# Side-chain swaps in an antibody Fv against PhoP

The target is the alkaline phosphatase synthesis transcriptional regulatory protein PhoP, from Bacillota.

Target sequence: MIESVLAALKTGRNIYCDEKNINPLKMHYGDIVILLATRELFRKQKKIDLSFTEFEILHLLMRSPGRVFSKEQIYDIIWNEPYSGDYNVVMRHICNIREKIEDDPRHPVYIQTVRGVGYRFNGNLGSE

Starting Fv, with heavy and light chains each numbered sequentially: VH: EVKLVESGEGLVKPGGSLKLSCAASGFNFGNFEMSWVRQTPEKRLDWVAYISDDGSEQYYADTVKGRFTISRDNARNTLYLQMSSLKSEDTAMYYCTRDRILSLGLLHSVWGTGTTVTVSS VL: DIVMTQSQKFMSTSVGDRVSVTCKASQNIYSHLAWYQQKSGQSPKVVIYSANRRASGVPDRFTGSGSGTDFTLTISNVQSEDLAEYFCHQYYNLPSTFGGGTKLEIK

This is the structural model for those sequences.
Amino acid sequence: MIESVLAALKTGRNIYCDEKNINPLKMHYGDIVILLATRELFRKQKKIDLSFTEFEILHLLMRSPGRVFSKEQIYDIIWNEPYSGDYNVVMRHICNIREKIEDDPRHPVYIQTVRGVGYRFNGNLGSE
Amino acid sequence: EVKLVESGEGLVKPGGSLKLSCAASGFNFGNFEMSWVRQTPEKRLDWVAYISDDGSEQYYADTVKGRFTISRDNARNTLYLQMSSLKSEDTAMYYCTRDRILSLGLLHSVWGTGTTVTVSS
Amino acid sequence: DIVMTQSQKFMSTSVGDRVSVTCKASQNIYSHLAWYQQKSGQSPKVVIYSANRRASGVPDRFTGSGSGTDFTLTISNVQSEDLAEYFCHQYYNLPSTFGGGTKLEIK
Repeated sequence: MIESVLAALKTGRNIYCDEKNINPLKMHYGDIVILLATRELFRKQKKIDLSFTEFEILHLLMRSPGRVFSKEQIYDIIWNEPYSGDYNVVMRHICNIREKIEDDPRHPVYIQTVRGVGYRFNGNLGSE
Repeated sequence: EVKLVESGEGLVKPGGSLKLSCAASGFNFGNFEMSWVRQTPEKRLDWVAYISDDGSEQYYADTVKGRFTISRDNARNTLYLQMSSLKSEDTAMYYCTRDRILSLGLLHSVWGTGTTVTVSS
Repeated sequence: DIVMTQSQKFMSTSVGDRVSVTCKASQNIYSHLAWYQQKSGQSPKVVIYSANRRASGVPDRFTGSGSGTDFTLTISNVQSEDLAEYFCHQYYNLPSTFGGGTKLEIK
């Protein structure tokens, strides 16, 4: 997923030609849009306020739609510090994100749980 | 704990070749994007090359494109930089870095100890 | 390429003082800026990222500020162990680019 986001921006021929006409990195799946330059999230064109860590987790999952990340992987990548032995902090952050972006957090469309394995961003939403 | 150790230092003549290695330990190497960053004798820091976590994507600074190849072996937790057609301006301390992608650019969050490449006639 | 400029190559200060290192980007990089500390004989270490967030283990006396094109690293209550060179770095776009460095000397 990271390569397809970077490839889309790079195939514009001008992305790294001094960046004088900056086009913000935009990711669009379903009703969700993130803007990486400003670290903004929109759902159905309404701004959603995420914490720094919530945004980082969402971005990590959105970079690779359909890829499953375990709680351990998410913690390892996002917290970048010695593990404290409580991966429940990951689950709490996922819960908080779902409360903000899902119509029904109990039946999530965007951030899916893969039982016994971890979490993924839904690979069937299609990008625009 | 988290460690990145480069090796392959050398003194080479212009036009020569050298391969650098970076041994990673203390973290799940396959979860992270990696870069090579170099520091010239004048202390200038230059990003050199990037490789994605699965090795499928690489980017190079214009100054090394076509001459350097970044690669990784996730089974051996090792990052590589194959350098060819070396020039005197390639003289530097070479660091491997564990990266974090927060935008299109790369935050070099963990740095190795460095290995020296000297290109001199 | 985005050019990062640190206009002061050297700065001298005393223990207990407050010092500010400045950095200017040639274009808007929003808050995608890091500050690195490099002590003599060591590799660089991130002290600030996202313009104003301290990396783990970095003392409270290090603060980052600014957005857009103008950025500042402020060290309050300077300690002798803060003797180092400080580099700003943009990670907004590839190629990631660094400032030329500011060497801080402690008397």

All structures and binding outcomes here are computed predictions, with no affinity measurements behind them.

Step 1. If heavy R98G is tested, it should come out far behind the parent sequence, the best design so far. Heavy R98, in CDR-H3, hydrogen-bonds to N80 in a target loop. Glycine has no side chain to make that bond, and the variant yields no reliable model of the complex. Glycine also frees the backbone, so the arginine may matter both as a donor and as a support for the loop's shape. The swap is discarded.

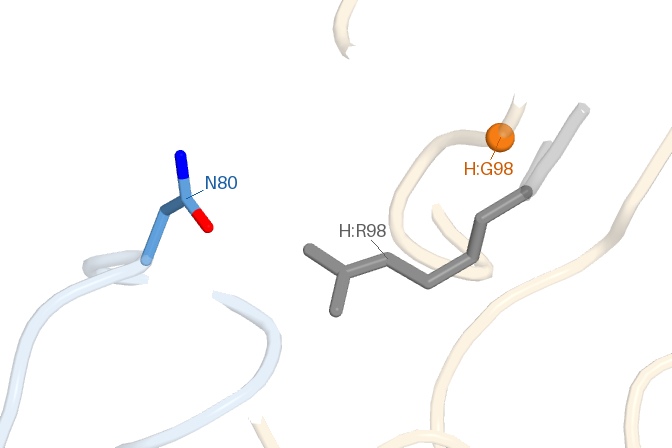
Heavy R98G beside target N80, with the old side chain in gray, the new one in orange and target residues in blue. These views use one predicted model apiece and draw its polar contacts as dashes; the discussion ignores those that don't recur across predictions.

Step 2. In our computational screen, heavy E57Q is predicted to weaken binding. This CDR-H2 position makes no lasting contact with the target as either glutamate or glutamine, yet the Fv settles differently after the swap. Removing the negative charge may act indirectly, but the contacts do not explain the result. E57 stays.

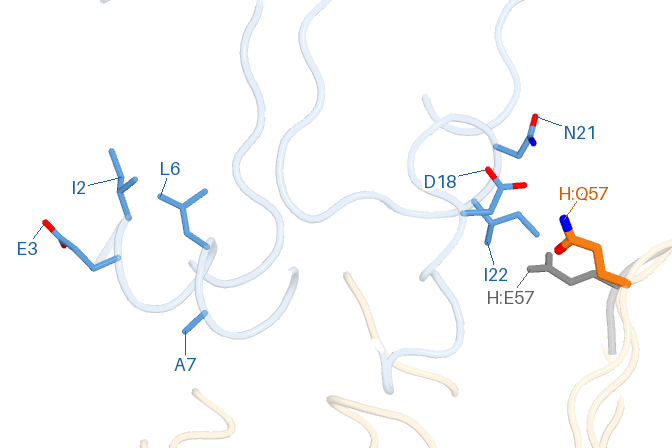
Heavy E57Q with target I2, E3, L6, A7, D18, N21 and I22.

Step 3. The predicted affinity conferred by heavy D53Y/light H32Y exceeds that of the parent sequence. In CDR-H2, heavy D53 forms a salt bridge with target R67, whereas tyrosine both hydrogen-bonds to that arginine and lies against it. Arginine suits such a partner, since it offers a broad surface as well as a charge. In CDR-L1, light residue 32 keeps its contact with target A37, while its hydrogen bond moves from the backbone of A37 to that of L36.

Elsewhere, heavy Y50, heavy L104 and light L94 gain contacts with target I22, N21 and K20, respectively. Heavy E33 loses its salt bridge to target R63, and light S50 leaves target F52. Neither swap can be credited alone, and both are carried forward.

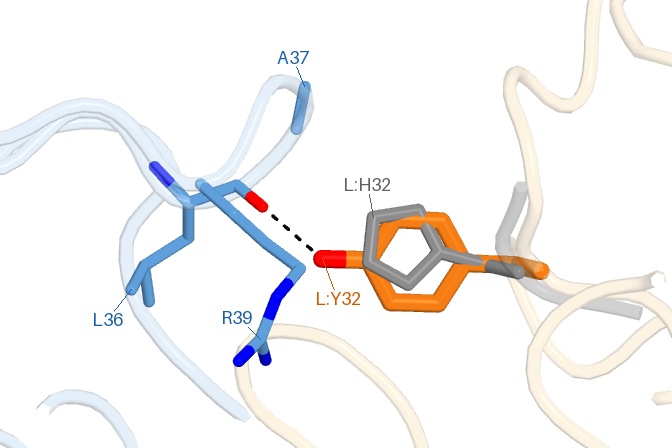
Light H32Y with target L36, A37 and R39.

Step 4. Basically, heavy Y59F is expected to leave binding about where it is. The CDR-H2 tyrosine only grazes I22, in a target loop, while phenylalanine rests against it more fully, as befits two nonpolar side chains. However, light N93 loses its contact with target K20, which may offset any benefit. The parent sequence is kept.

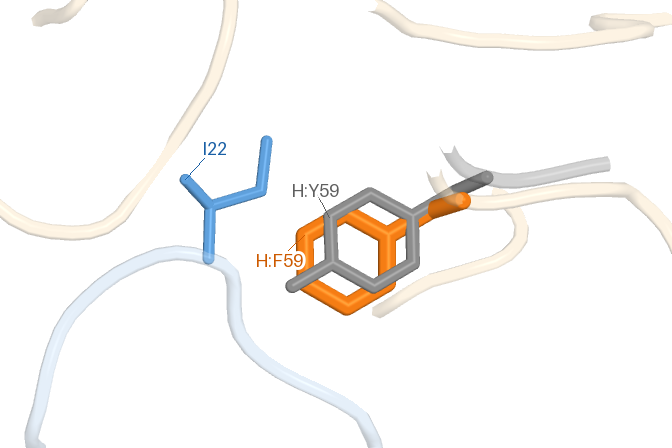
Heavy Y59F beside target I22.

Step 5. Given light Y92F, the variant is expected to roughly equal the parent sequence in binding the target. This CDR-L3 residue hydrogen-bonds to target N21 through its own backbone, so the bond survives removal of the hydroxyl. Phenylalanine adds a contact with target A37, while light L94 loses one with target I22. The exchange appears even, and the swap is not adopted.

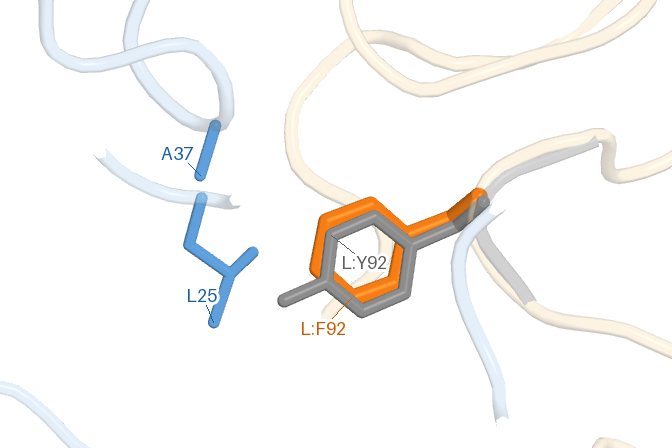
Light Y92F with target L25 and A37.

Step 6. If heavy L106F is tested, it should come out ahead of the parent sequence. Both leucine and phenylalanine at this CDR-H3 position lie against target I22, and with the ring in place heavy I101 reaches I22 too. Light L94 loses its contact with that residue, and the backbone of heavy S103 loses a hydrogen bond to target E56. The larger ring probably encloses the branched isoleucine well enough to outweigh these losses. F106 joins the parent sequence.

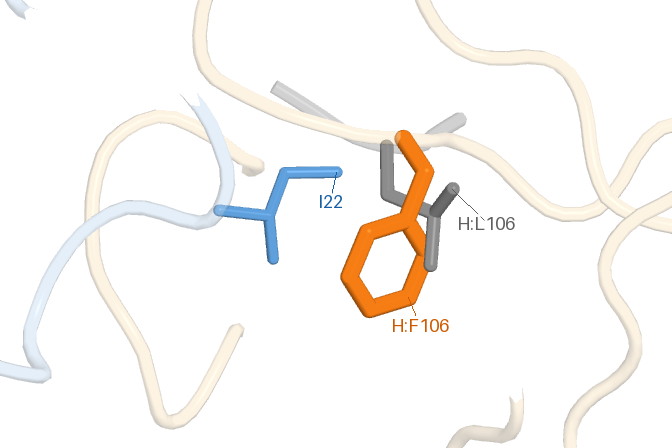
Heavy L106F beside target I22.

Step 7. In our computational screen, heavy R100L is predicted to weaken binding severely. The CDR-H3 arginine hydrogen-bonds to the backbone of target I78 and lies along N80, where a helix gives way to a loop. Leucine touches target I77 instead, but is shorter and has no donor in its side chain. The Fv moves on the target, heavy I101 loses target I22, and heavy L102 loses target F52 and E56. Such widespread losses suggest that the arginine helps position the whole of CDR-H3. R100 is retained.

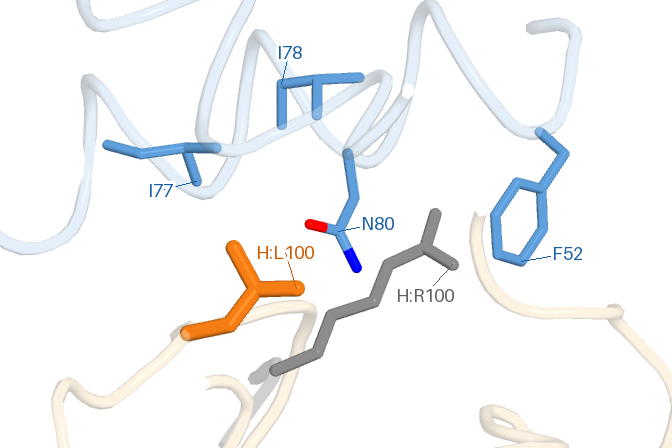
Heavy R100L with target F52, I77, I78 and N80.

Step 8. The predicted affinity conferred by light Y32H, which restores the starting residue, exceeds that of the parent sequence. Histidine keeps the contact with target A37 but lacks the tyrosine's hydrogen bond to the L36 backbone, and heavy S103 loses a hydrogen bond to target E56. These losses do not explain an improvement, although the smaller ring may fit more easily against the target loop. The result hints that heavy D53Y supplies the benefit in step 3, but that swap is not tested alone. Light H32 is carried forward.

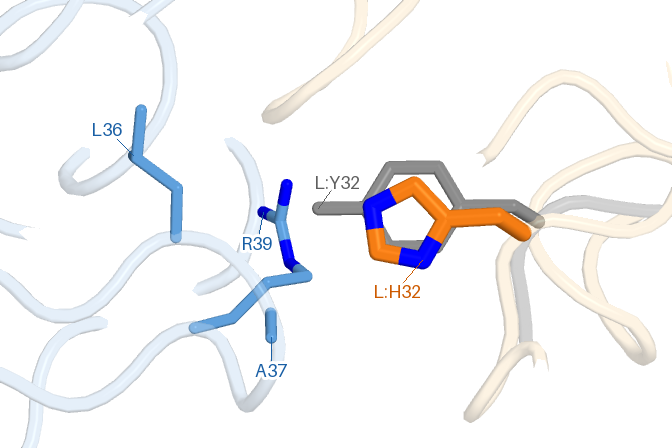
Light Y32H with target L36, A37 and R39.

Step 9. Basically, heavy Y59F/light L33V makes little difference to predicted binding. In the current parent sequence heavy Y59 already sits against target I22, and phenylalanine does the same. Light residue 33, in CDR-L1, has no persistent target contact as leucine or valine. Heavy N31 loses a hydrogen bond to target D76 at no evident overall cost. As in step 4, the hydroxyl of heavy Y59 seems dispensable. Neither swap is kept.

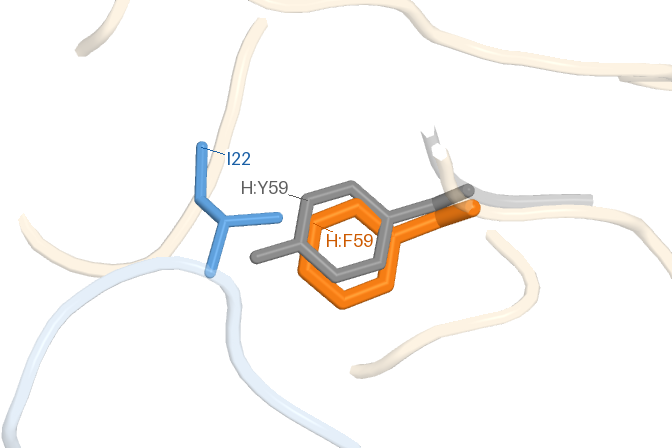
Heavy Y59F beside target I22.

Step 10. Given light Y92F, now in the updated parent sequence, the variant is expected to bind about equally well. The backbone hydrogen bond to target N21 persists, and this time phenylalanine adds no contact with A37. Either ring apparently holds the backbone in a suitable position. The parent sequence is unchanged.

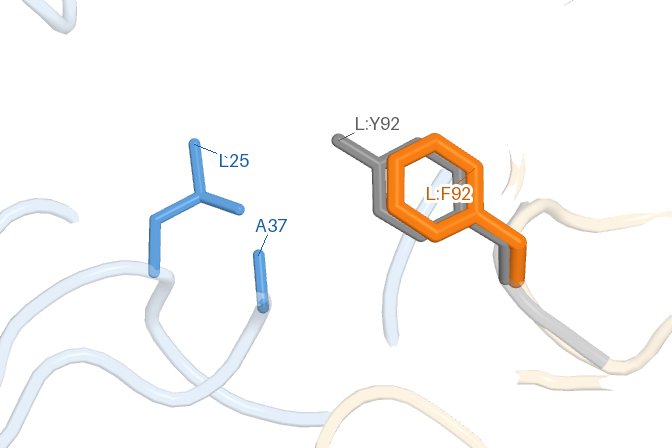
Light Y92F with target L25 and A37.

Step 11. If heavy F32Y is tested, it should come out behind the parent sequence. The CDR-H1 phenylalanine rests on D76 and I77 in a target helix. Tyrosine stays against D76 and hydrogen-bonds to both its side chain and its backbone, but gives up I77, while neighboring heavy N31 loses its hydrogen bond to target Q73. The hydroxyl probably draws the ring away from a useful nonpolar contact, and bonds to an aspartate that water could otherwise solvate may repay little. F32 stays.

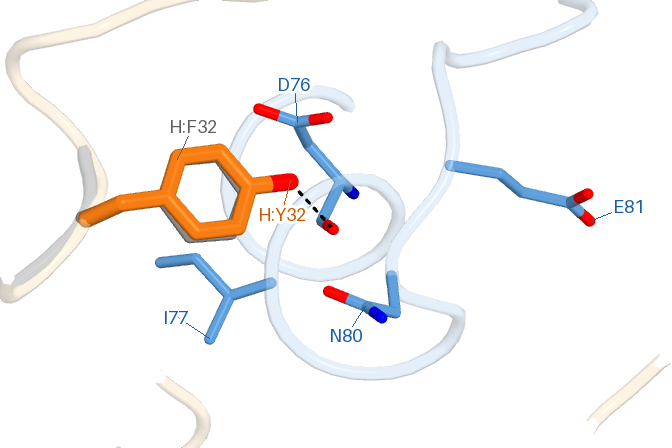
Heavy F32Y with target D76, I77, N80 and E81.

Step 12. In our computational screen, light Y92F/N93S is predicted to leave binding essentially unchanged. Light residue 92 again keeps its backbone bond to target N21. Light N93 lies against target K20 and hydrogen-bonds to N21, whereas the shorter serine only brushes both. Since Y92F alone is neutral, the asparagine's contacts appear to contribute little. Both swaps are set aside.

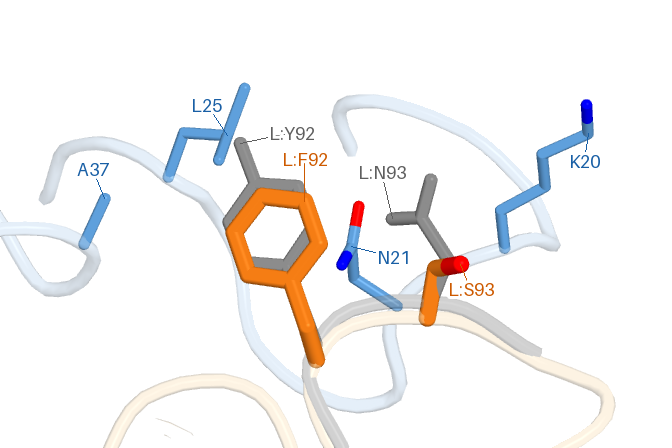
Light Y92F/N93S with target K20, N21, L25 and A37.

Step 13. The predicted affinity conferred by light S56T/Y92F roughly equals that of the parent sequence. In CDR-L2, serine and threonine alike make only glancing contact with target E81, so the added methyl group presumably finds little to engage. Light F92 preserves the backbone bond to target N21. Neither swap is adopted.

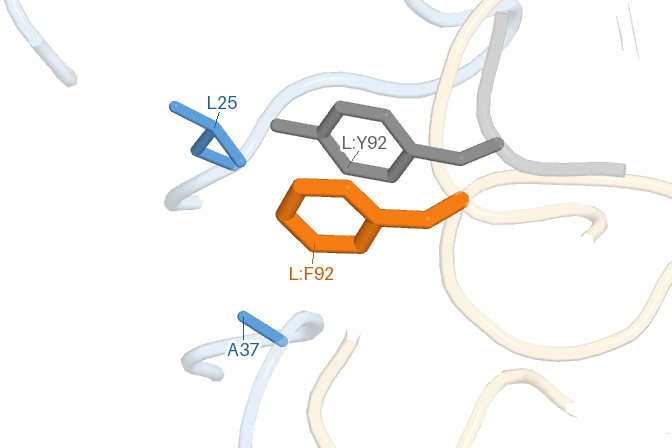
Light Y92F with target L25 and A37.

Step 14. Basically, light Y30G pushes predicted binding downward. The CDR-L1 tyrosine covers A37 and T38 in a target loop, small residues that a broad ring can approach closely. Glycine keeps no stable contact there, and heavy I101 also loses target I22. The lost surface, perhaps together with a more flexible CDR-L1, is the likely cause. Y30 is retained.

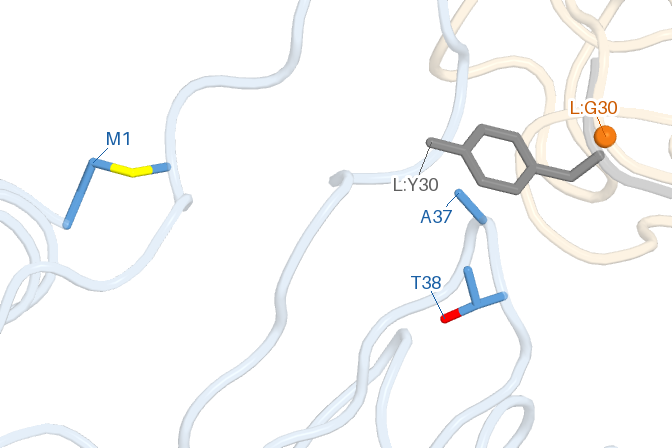
Light Y30G with target M1, A37 and T38.

The best design overall is the parent sequence established in step 8, which differs from the start by heavy D53Y/L106F. It is predicted to bind far better than the starting Fv, and its interface is modelled with confidence.

Final sequence: VH: EVKLVESGEGLVKPGGSLKLSCAASGFNFGNFEMSWVRQTPEKRLDWVAYISYDGSEQYYADTVKGRFTISRDNARNTLYLQMSSLKSEDTAMYYCTRDRILSLGFLHSVWGTGTTVTVSS VL: DIVMTQSQKFMSTSVGDRVSVTCKASQNIYSHLAWYQQKSGQSPKVVIYSANRRASGVPDRFTGSGSGTDFTLTISNVQSEDLAEYFCHQYYNLPSTFGGGTKLEIK

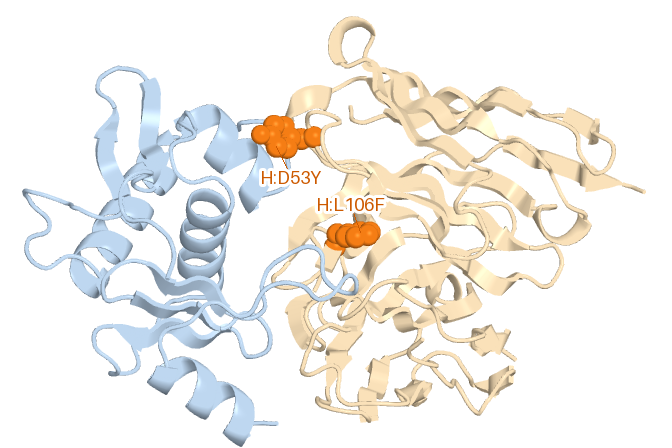
The whole final complex, with the target in pale blue, the binder in pale orange and the side chains that differ from the start as orange spheres.

Against PhoP, the predictions favor keeping arginine at heavy 98 and 100, beside target N80, where glycine and leucine, respectively, bring the largest losses. They favor nonpolar bulk around target I22, with phenylalanine at heavy 106 joined by heavy Y50, Y59 and I101. Tyrosine at heavy 53 appears to suit target R67, though it is only assessed alongside other swaps. Target D76 and I77 are better served by phenylalanine than by tyrosine at heavy 32, while A37 and T38 call for the ring of light Y30, with histidine preferred to tyrosine at light 32. Heavy L104 against target N21, L25, L36 and A37, and light Y49 and R53 against target F52, also contribute to the modelled interface, but their preferences are untested.

The conservative swaps tried at heavy 59 and light 33, 56, 92 and 93 make little predicted difference. The predictions argue against stripping away the CDR-H3 arginines or the ring at light 30, against replacing heavy E57 with glutamine despite its lack of lasting contacts, and against assuming that an extra hydrogen bond improves a ring that already fits.